Mutation steps on a minibinder against a DUF4375 domain-containing protein

The target was a DUF4375 domain-containing protein from Lactiplantibacillus.

Target sequence: MDLYSSERERMFSMKLDDLVDPFVNAEDGMVYYYRRSTDEIVVLVNDQFADDDSNDKLAEAIDDNRDDYVSFPTEIDIHDYQIMRDYVDQVADDRQRERLEQAISGRGAFRRFRSTIEQLGLLEQWYDFEAQAYHDMAVEWCHENDVPYEE

Starting binder sequence: SPLARVLAVLERMGPDLPEEDRAYLLDRLERIADGAERRLERSGGISRRTIEKLAEYQAEQAIEREIRYSQ

Co-folded model of the target and the binder:
């Protein structure tokens, strides 16, 4: 009777934590897609990294079945700088906030922010804020695209 | 492992980077390695070789950007 158990197991909605990964792990050279018909996440890589024809077949399947695939935002679409700005804006201490505002001004903002956060002893708070930001992005994306998930 | 590969890229490309830059890159490279590991766990149809080459490329790009900005 394993057939009936397998079919019932395949009715699971994907866990939200799994849908957050493409936001956290967005990188150059690839794009994540959610496939509605199979409730799974797949990755399309640039051709230069593919070592067989499976990537070409995936690209063709996506192009032929656009309604079955939803792209996740790319690293360009994910506004990591806006997450830093949002964090800085909610820092209650005026002196800390001012130092952080200076750190995120101009070129090298991410590096200076990381250093300043560590110097101020705010590293754990920042990681918690960042994680919540990615979580909120994933939830909003799921609602906008009618992607089901479990908590 | 993806972590070992990206750390090897750092040792090859940035052995003399200032501590501040190195700490930032370690955080970044650990994220790259975590992403690669998750892709190994989930992605049917993508070979380990492809995932590892991609992770090395991503690490190289992150390090190159940091070296460019540290001048």
């Amino acid at each position: 009777m394993d057939l009936y158990s397998s079919e019932r197991e395949r009715m699971f909605s994907m866990k939200l934590d799994d849908l957050v990964d493409p936001f956290v792990n967005a990188e150059d050279g690839m794009v994540y897609y959610y496939r509605r018909s199979t409730d799974e996440i797949v990755v399309l890589v640039n051709d230069q990294f593919a070592d067989d024809d499976s990537n070409d077949k995936l690209a063709e399947a996506i192009d032929d079945n656009r309604d079955d695939y939803v792209s996740f935002p790319t690293e360009i679409d994910i506004h990591d700088y806006q997450i830093m700005r949002d964090y800085v804006d909610q820092v209650a201490d005026d002196r800390q906030r001012e130092r952080l505002e200076q750190a995120i001004s101009g070129r090298g903002a991410f590096r200076r922010f990381r250093s300043t956060i560590e110097q101020l002893g705010l590293l754990e708070q920042w990681y918690d804020f960042e994680a919540q930001a990615y979580h909120d992005m994933a939830v909003e994306w799921c609602h906008e695209n009618d992607v089901p998930y479990e908590e | 492992s993806p972590l070992a590969r990206v750390l090897a890229v750092l040792e090859r490309m940035g052995p003399d980077l200032p501590e501040e830059d190195r700490a930032y890159l370690l955080d970044r490279l650990e994220r790259i390695a975590d992403g690669a590991e998750r892709r190994l766990e989930r992605s049917g149809g993508i070979s380990r070789r492809t995932i590892e080459k991609l992770a090395e490329y991503q690490a190289e790009q992150a390090i190159e950007r940091e070296i460019r900005y540290s001048q």

Nothing was measured experimentally; all structures and binding effects were computational predictions.

Step 1. Scored the variant with D to E at position 27 and R to E at position 49; predicted verdict, inconsequential. On binder helix 2, the longer E27 kept the salt bridge to target R114 and the hydrogen bond to target Y127, while its packing shifted from R114 to Y127. On helix 3, reversing the charge at position 49 removed a salt bridge to target D51, which suggested that this pairing was dispensable. The starting design remained the incumbent.

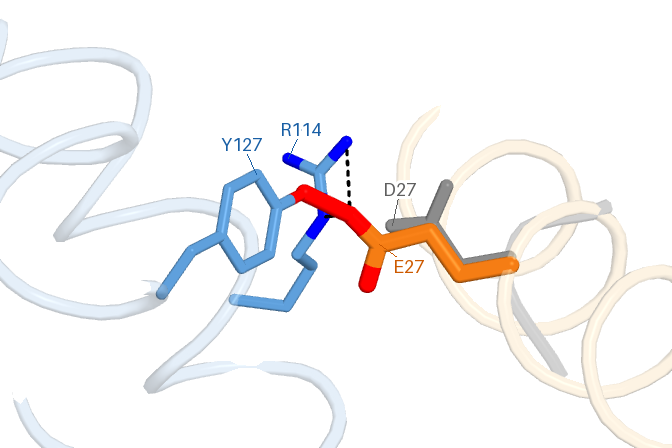
D to E at position 27 beside target R114 and Y127, with the old side chain gray, the new one orange and target residues blue. Here and below, any dashes link polar atoms that lie close in one sampled model; the description keeps to bonds found in a majority of the models.

Step 2. The variant with I to Y at position 32 and K to L at position 53 behaved, in prediction, as a severely compromised binder. Binder I32 had rested against target E27, and binder K53 against target F49. The variant could not be placed reliably, so its contacts were unknown. Crowding by the larger tyrosine was plausible, but the mutations were not separated. Neither was kept.

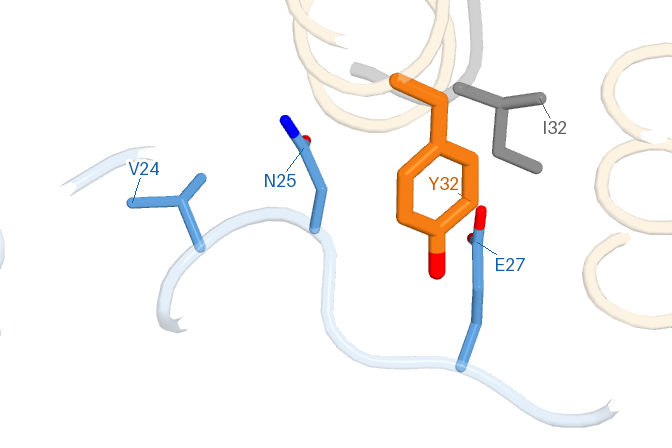
I to Y at position 32, with target V24, N25 and E27.

Step 3. Assessed G to N at position 35; the binder was predicted to underperform the incumbent by far. G35, on binder helix 2, had only grazed target N25. Asparagine packed against it and formed a hydrogen bond, but binder R28 lost its salt bridge to target E27, and binder R38 and R39 lost packing on target D21 and V43, respectively. A side chain here may have kept the helix from seating closely. Glycine stayed.

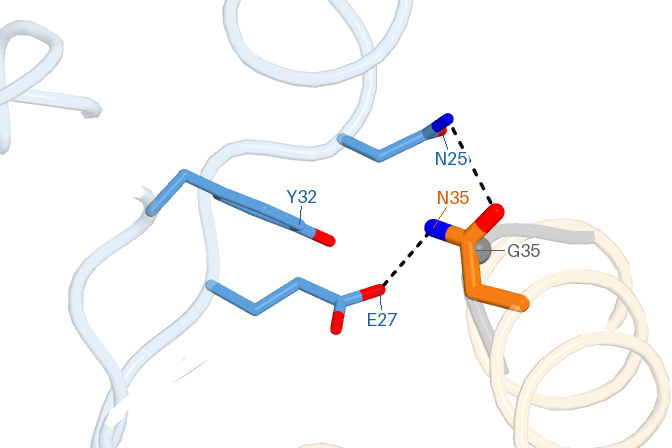
G to N at position 35, with target N25, E27 and Y32.

Step 4. Once D to P at position 21 and D to E at position 27 were made, the binder was expected to grip the target far more loosely than the incumbent. Binder D21 and D27 had formed salt bridges with target R111 and R114, respectively; the variant gave no trustworthy pose. Glutamate at 27 had been tolerated in step 1, so suspicion fell on proline, which removes the charge and can disturb a helix, though it was not tested alone. Both were dropped.

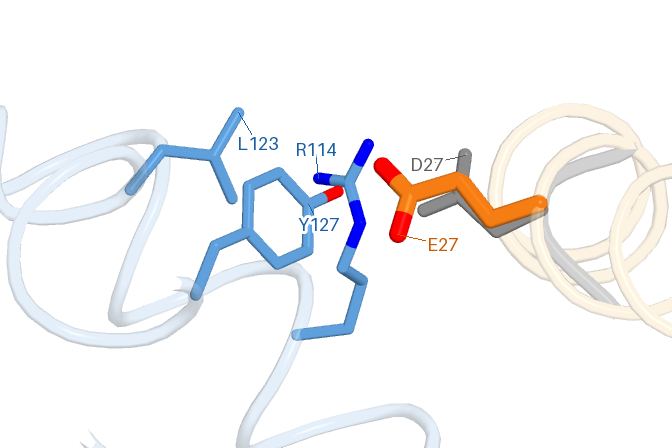
D to E at position 27, with the variant laid onto the earlier pose beside target R114, L123 and Y127.

Step 5. By prediction, E to Y at position 66 probably left the binder holding the target more tightly. On binder helix 3, a salt bridge to target R111 gave way to packing against that same arginine. An aromatic ring can lie along an arginine side chain, which may have suited R111 better than another acid alongside binder D21. Elsewhere, binder R39 gained a hydrogen bond to the backbone of target N25 and binder Y57 gained one to target D28, while binder R42 lost its hold on target D18. This variant became the incumbent.

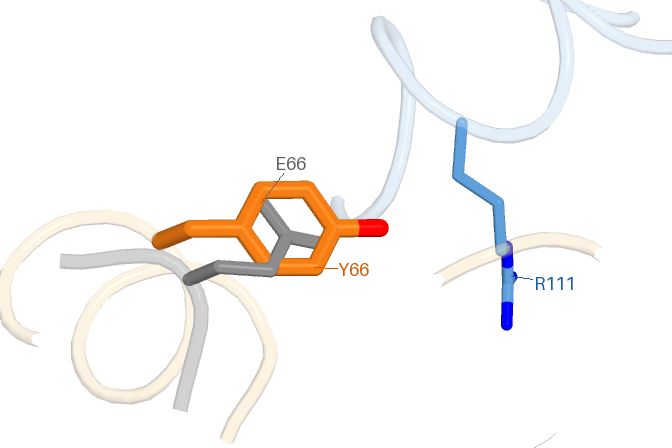
E to Y at position 66, with the old binder laid onto the new pose beside target R111.

Step 6. Scored the variant with D to T at position 21 and K to R at position 53; predicted verdict, strongly detrimental. Binder T21 hardly reached target R111, and the salt bridge was gone. Binder R53 still lay against target F49 and added a hydrogen bond to the backbone of target Q48, but the hydrogen bonds gained in step 5 disappeared. As in step 4, a large loss accompanied removal of D21, hinting that its charge mattered. The incumbent stood.

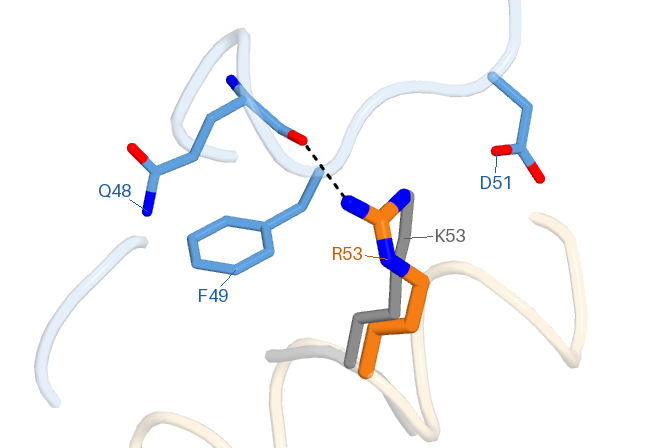
K to R at position 53, with target Q48, F49 and D51.

Step 7. Assessed G to N at position 35, now alongside Y66; the modelled binder fell far short of the incumbent. Where glycine had made little contact, asparagine pressed on target N25 and E27 and hydrogen-bonded to the latter. Binder R28 again lost its salt bridge to target E27, and binder R31 came off target V24. In both backgrounds, new local contacts appeared to come at the expense of established ones. The mutation was discarded.

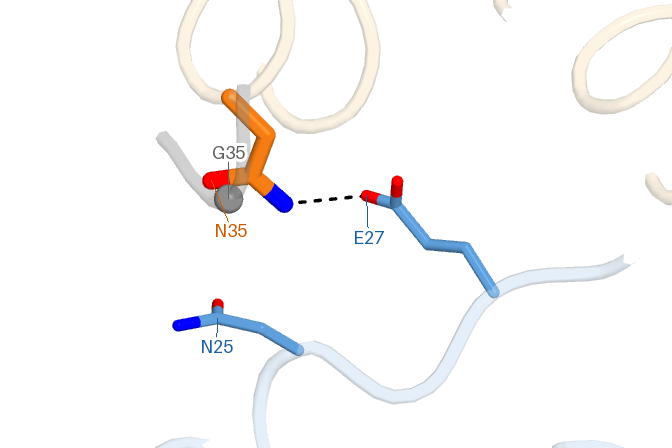
G to N at position 35, with target N25 and E27.

Step 8. The variant with Y to F at position 57 and Q to E at position 71 behaved computationally as a binder equivalent to the incumbent. Without the hydroxyl, binder F57 lost the hydrogen bond to target D28, but its ring still lay against target D28 and F49. At the binder's tail, E71 gave up a hydrogen bond to target R107. Neither bond seemed essential, and the incumbent was unchanged.

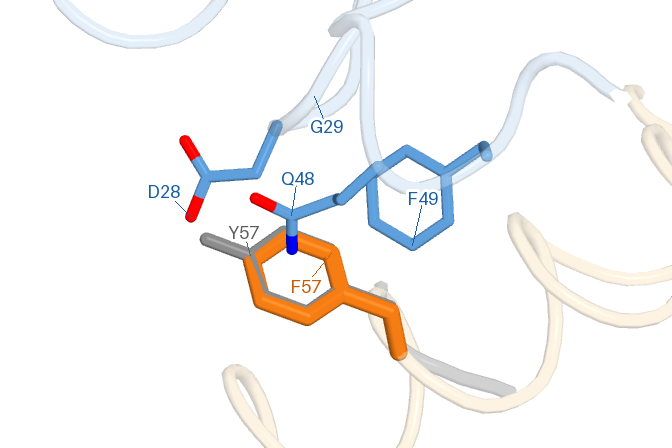
Y to F at position 57, with target D28, G29, Q48 and F49.

Step 9. Once I to K at position 32 and Y to F at position 57 were made, the predicted grip was much looser than the incumbent's. Binder F57 kept its ring contacts, as in step 8. Binder K32 still packed on target E27 and added a salt bridge to it, while binder R28 switched from that glutamate to target D80. The lysine may have displaced an existing partner, making it the likelier culprit. The pair was rejected.

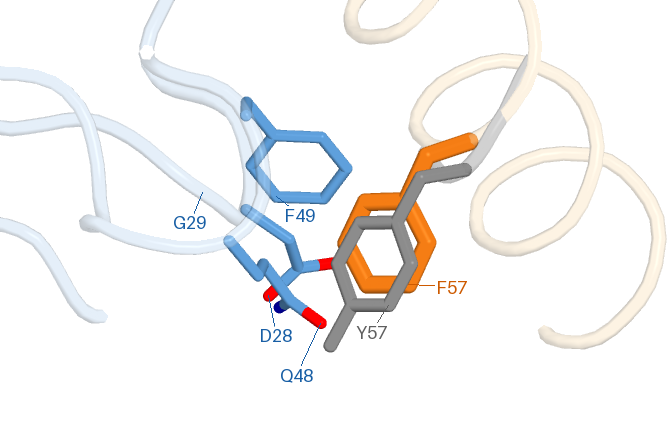
Y to F at position 57, shown near target D28, G29, Q48 and F49.

Step 10. E to D at position 19 probably left binding just as tight, according to the prediction. This position on binder helix 2 made no lasting target contact with either acid, so shortening the side chain presumably changed little. It was not carried forward.

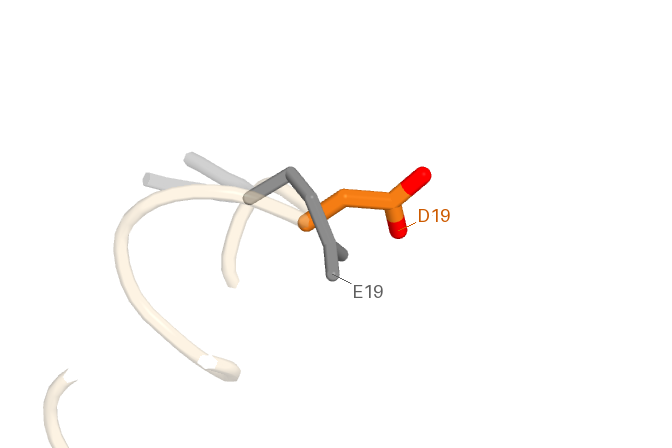
E to D at position 19, with no target residue close enough to draw.

Step 11. Scored the variant with L to R at position 54; predicted verdict, strongly detrimental. L54, on binder helix 3, had nestled against target G29, M30 and F49. No dependable pose emerged with arginine, but a long, charged side chain was probably a poor match for that nonpolar patch. Leucine stayed.

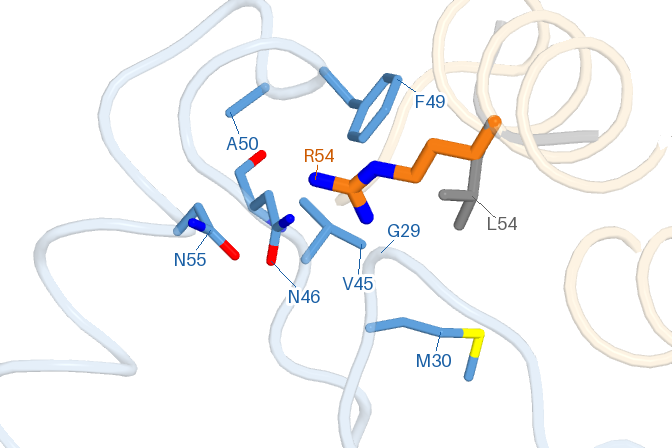
L to R at position 54, with the variant laid onto the earlier pose near target G29, M30, V45 and F49.

Step 12. The variant with S to R at position 47 and Y to W at position 66 behaved in the model as a badly compromised binder. In the binder loop, S47's hydrogen bond to target D51 was replaced by packing and a salt bridge between R47 and target D52. Binder W66 lay on target R111, as tyrosine had. Farther off, binder R31 lost contact with target V24 and Y134, and binder Y57 lost its hydrogen bond to target D28. Either larger side chain might have shifted the fit, and neither was kept.

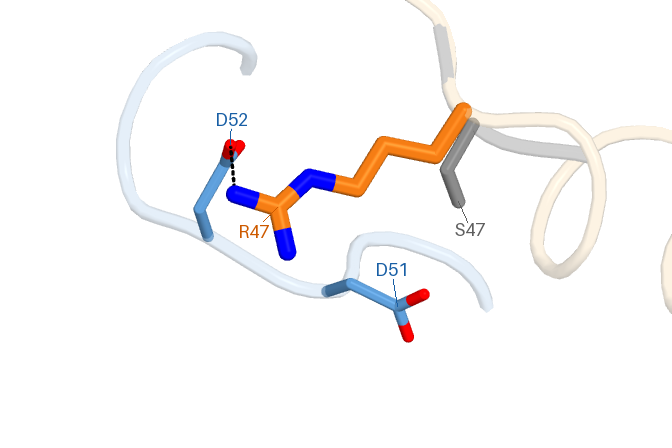
S to R at position 47, with target D51 and D52.

Step 13. Assessed R to I at position 39 with Y to F at position 57; the binder was predicted to outperform the incumbent. R39, on binder helix 2, had touched target M30 and hydrogen-bonded to target Y32 and the N25 backbone. Isoleucine gave up those bonds and packed against target M30, Y32 and V43. Binder F57 again kept its packing without the hydrogen bond. Given the neutral result in step 8, a better hydrophobic match at 39 was the likelier explanation, although no variant isolated it. Both mutations entered the incumbent.

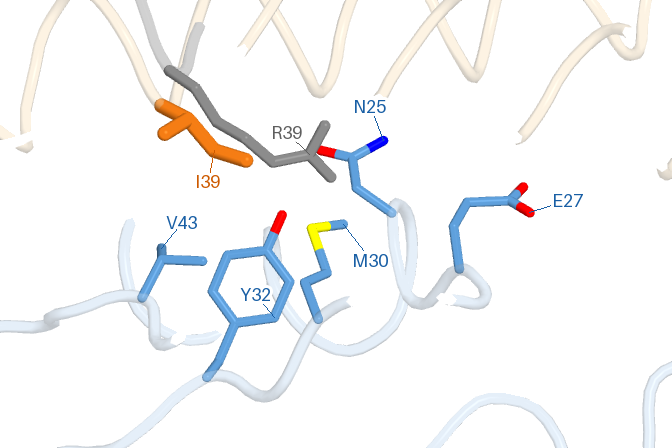
R to I at position 39, with target N25, E27, M30, Y32 and V43.

Step 14. Once Y to F at position 69 was made, the binder was expected to grip about as tightly as the incumbent. Near the end of binder helix 3, Y69 had hydrogen-bonded through its backbone to target R107; F69 only brushed target R107 and G108. This edge contact apparently contributed little. Tyrosine was retained.

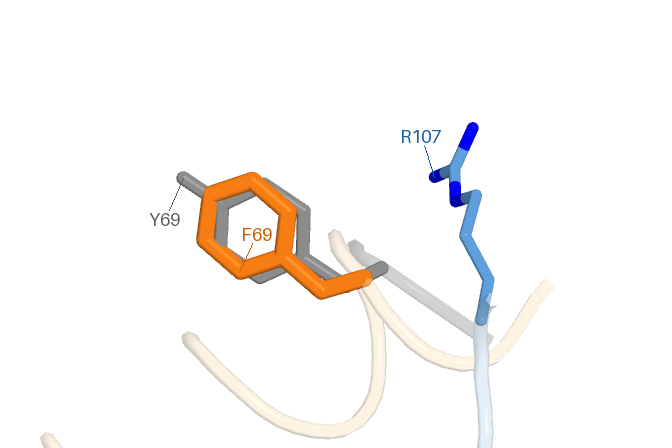
Y to F at position 69, with target R107.

Step 15. R to N at position 68 with Y to F at position 69 probably left the computed binding about as tight as before. Binder position 68 only skimmed target R107 with either side chain, and binder F69 again lacked the backbone bond. The helix end seemed tolerant, and the incumbent stood.

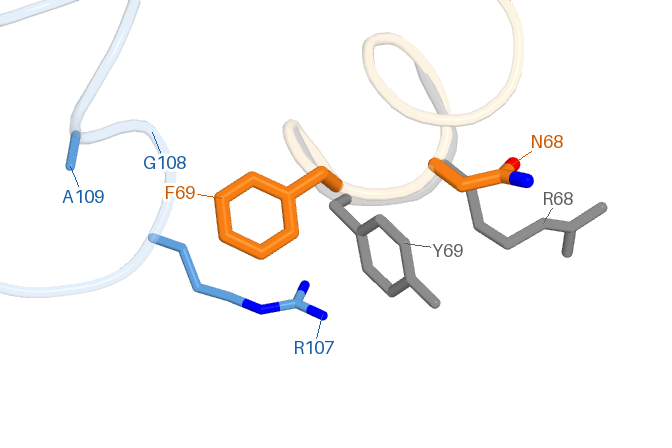
Y to F at position 69 and R to N at position 68, with target R107, G108 and A109.

Step 16. Scored the variant with I to L at position 46 and Y to F at position 69; predicted verdict, inconsequential. In the binder loop, L46 kept isoleucine's contact with target V43 and also reached target V45, while binder R31 came off target V24. Binder F69 this time preserved the backbone bond to target R107. The two aliphatic residues appeared interchangeable, and neither mutation was adopted.

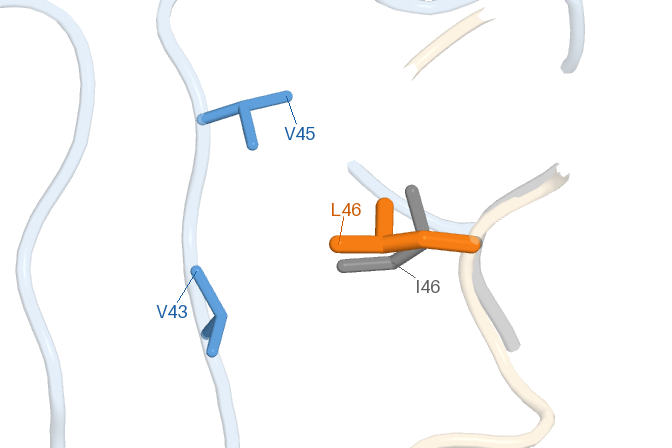
I to L at position 46, with target V43 and V45.

The best design overall came from step 13 and was predicted to bind better than the start. It carried R to I at position 39, Y to F at position 57 and E to Y at position 66.

Final binder sequence: SPLARVLAVLERMGPDLPEEDRAYLLDRLERIADGAERILERSGGISRRTIEKLAEFQAEQAIERYIRYSQ

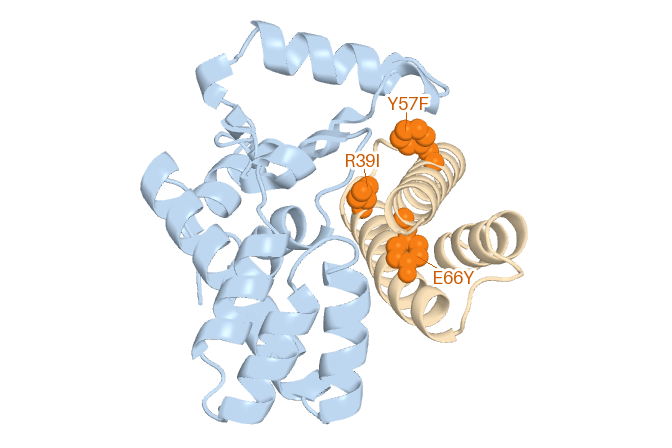
The whole final complex, with the target pale blue, the binder pale orange and side chains that differ from the start as orange spheres.

The predictions favored nonpolar side chains against target M30, Y32, V43 and F49: isoleucine at binder position 39, isoleucine or leucine at 46, leucine at 54 and an aromatic ring at 57. At target R111 they favored tyrosine over glutamate at binder position 66. The favored designs also kept acids at binder positions 21 and 27 facing target R111 and R114, binder R28 and I32 against target E27, glycine at 35, and a small hydrogen-bonding serine at 47 beside target D51. Binder R31, R38, R42 and R65 paired with target acids but were never varied, whereas positions 19, 49, 68, 69 and 71 tolerated the changes tried.

The clearest things to avoid were asparagine at binder position 35 and arginine at 54. Paired mutations argued less directly against removing the acid at 21, placing tyrosine or lysine at 32, or enlarging 47 and 66 together. Several variants gained a hydrogen bond or salt bridge yet were predicted to bind far more weakly, so a new contact had to be weighed against those it displaced.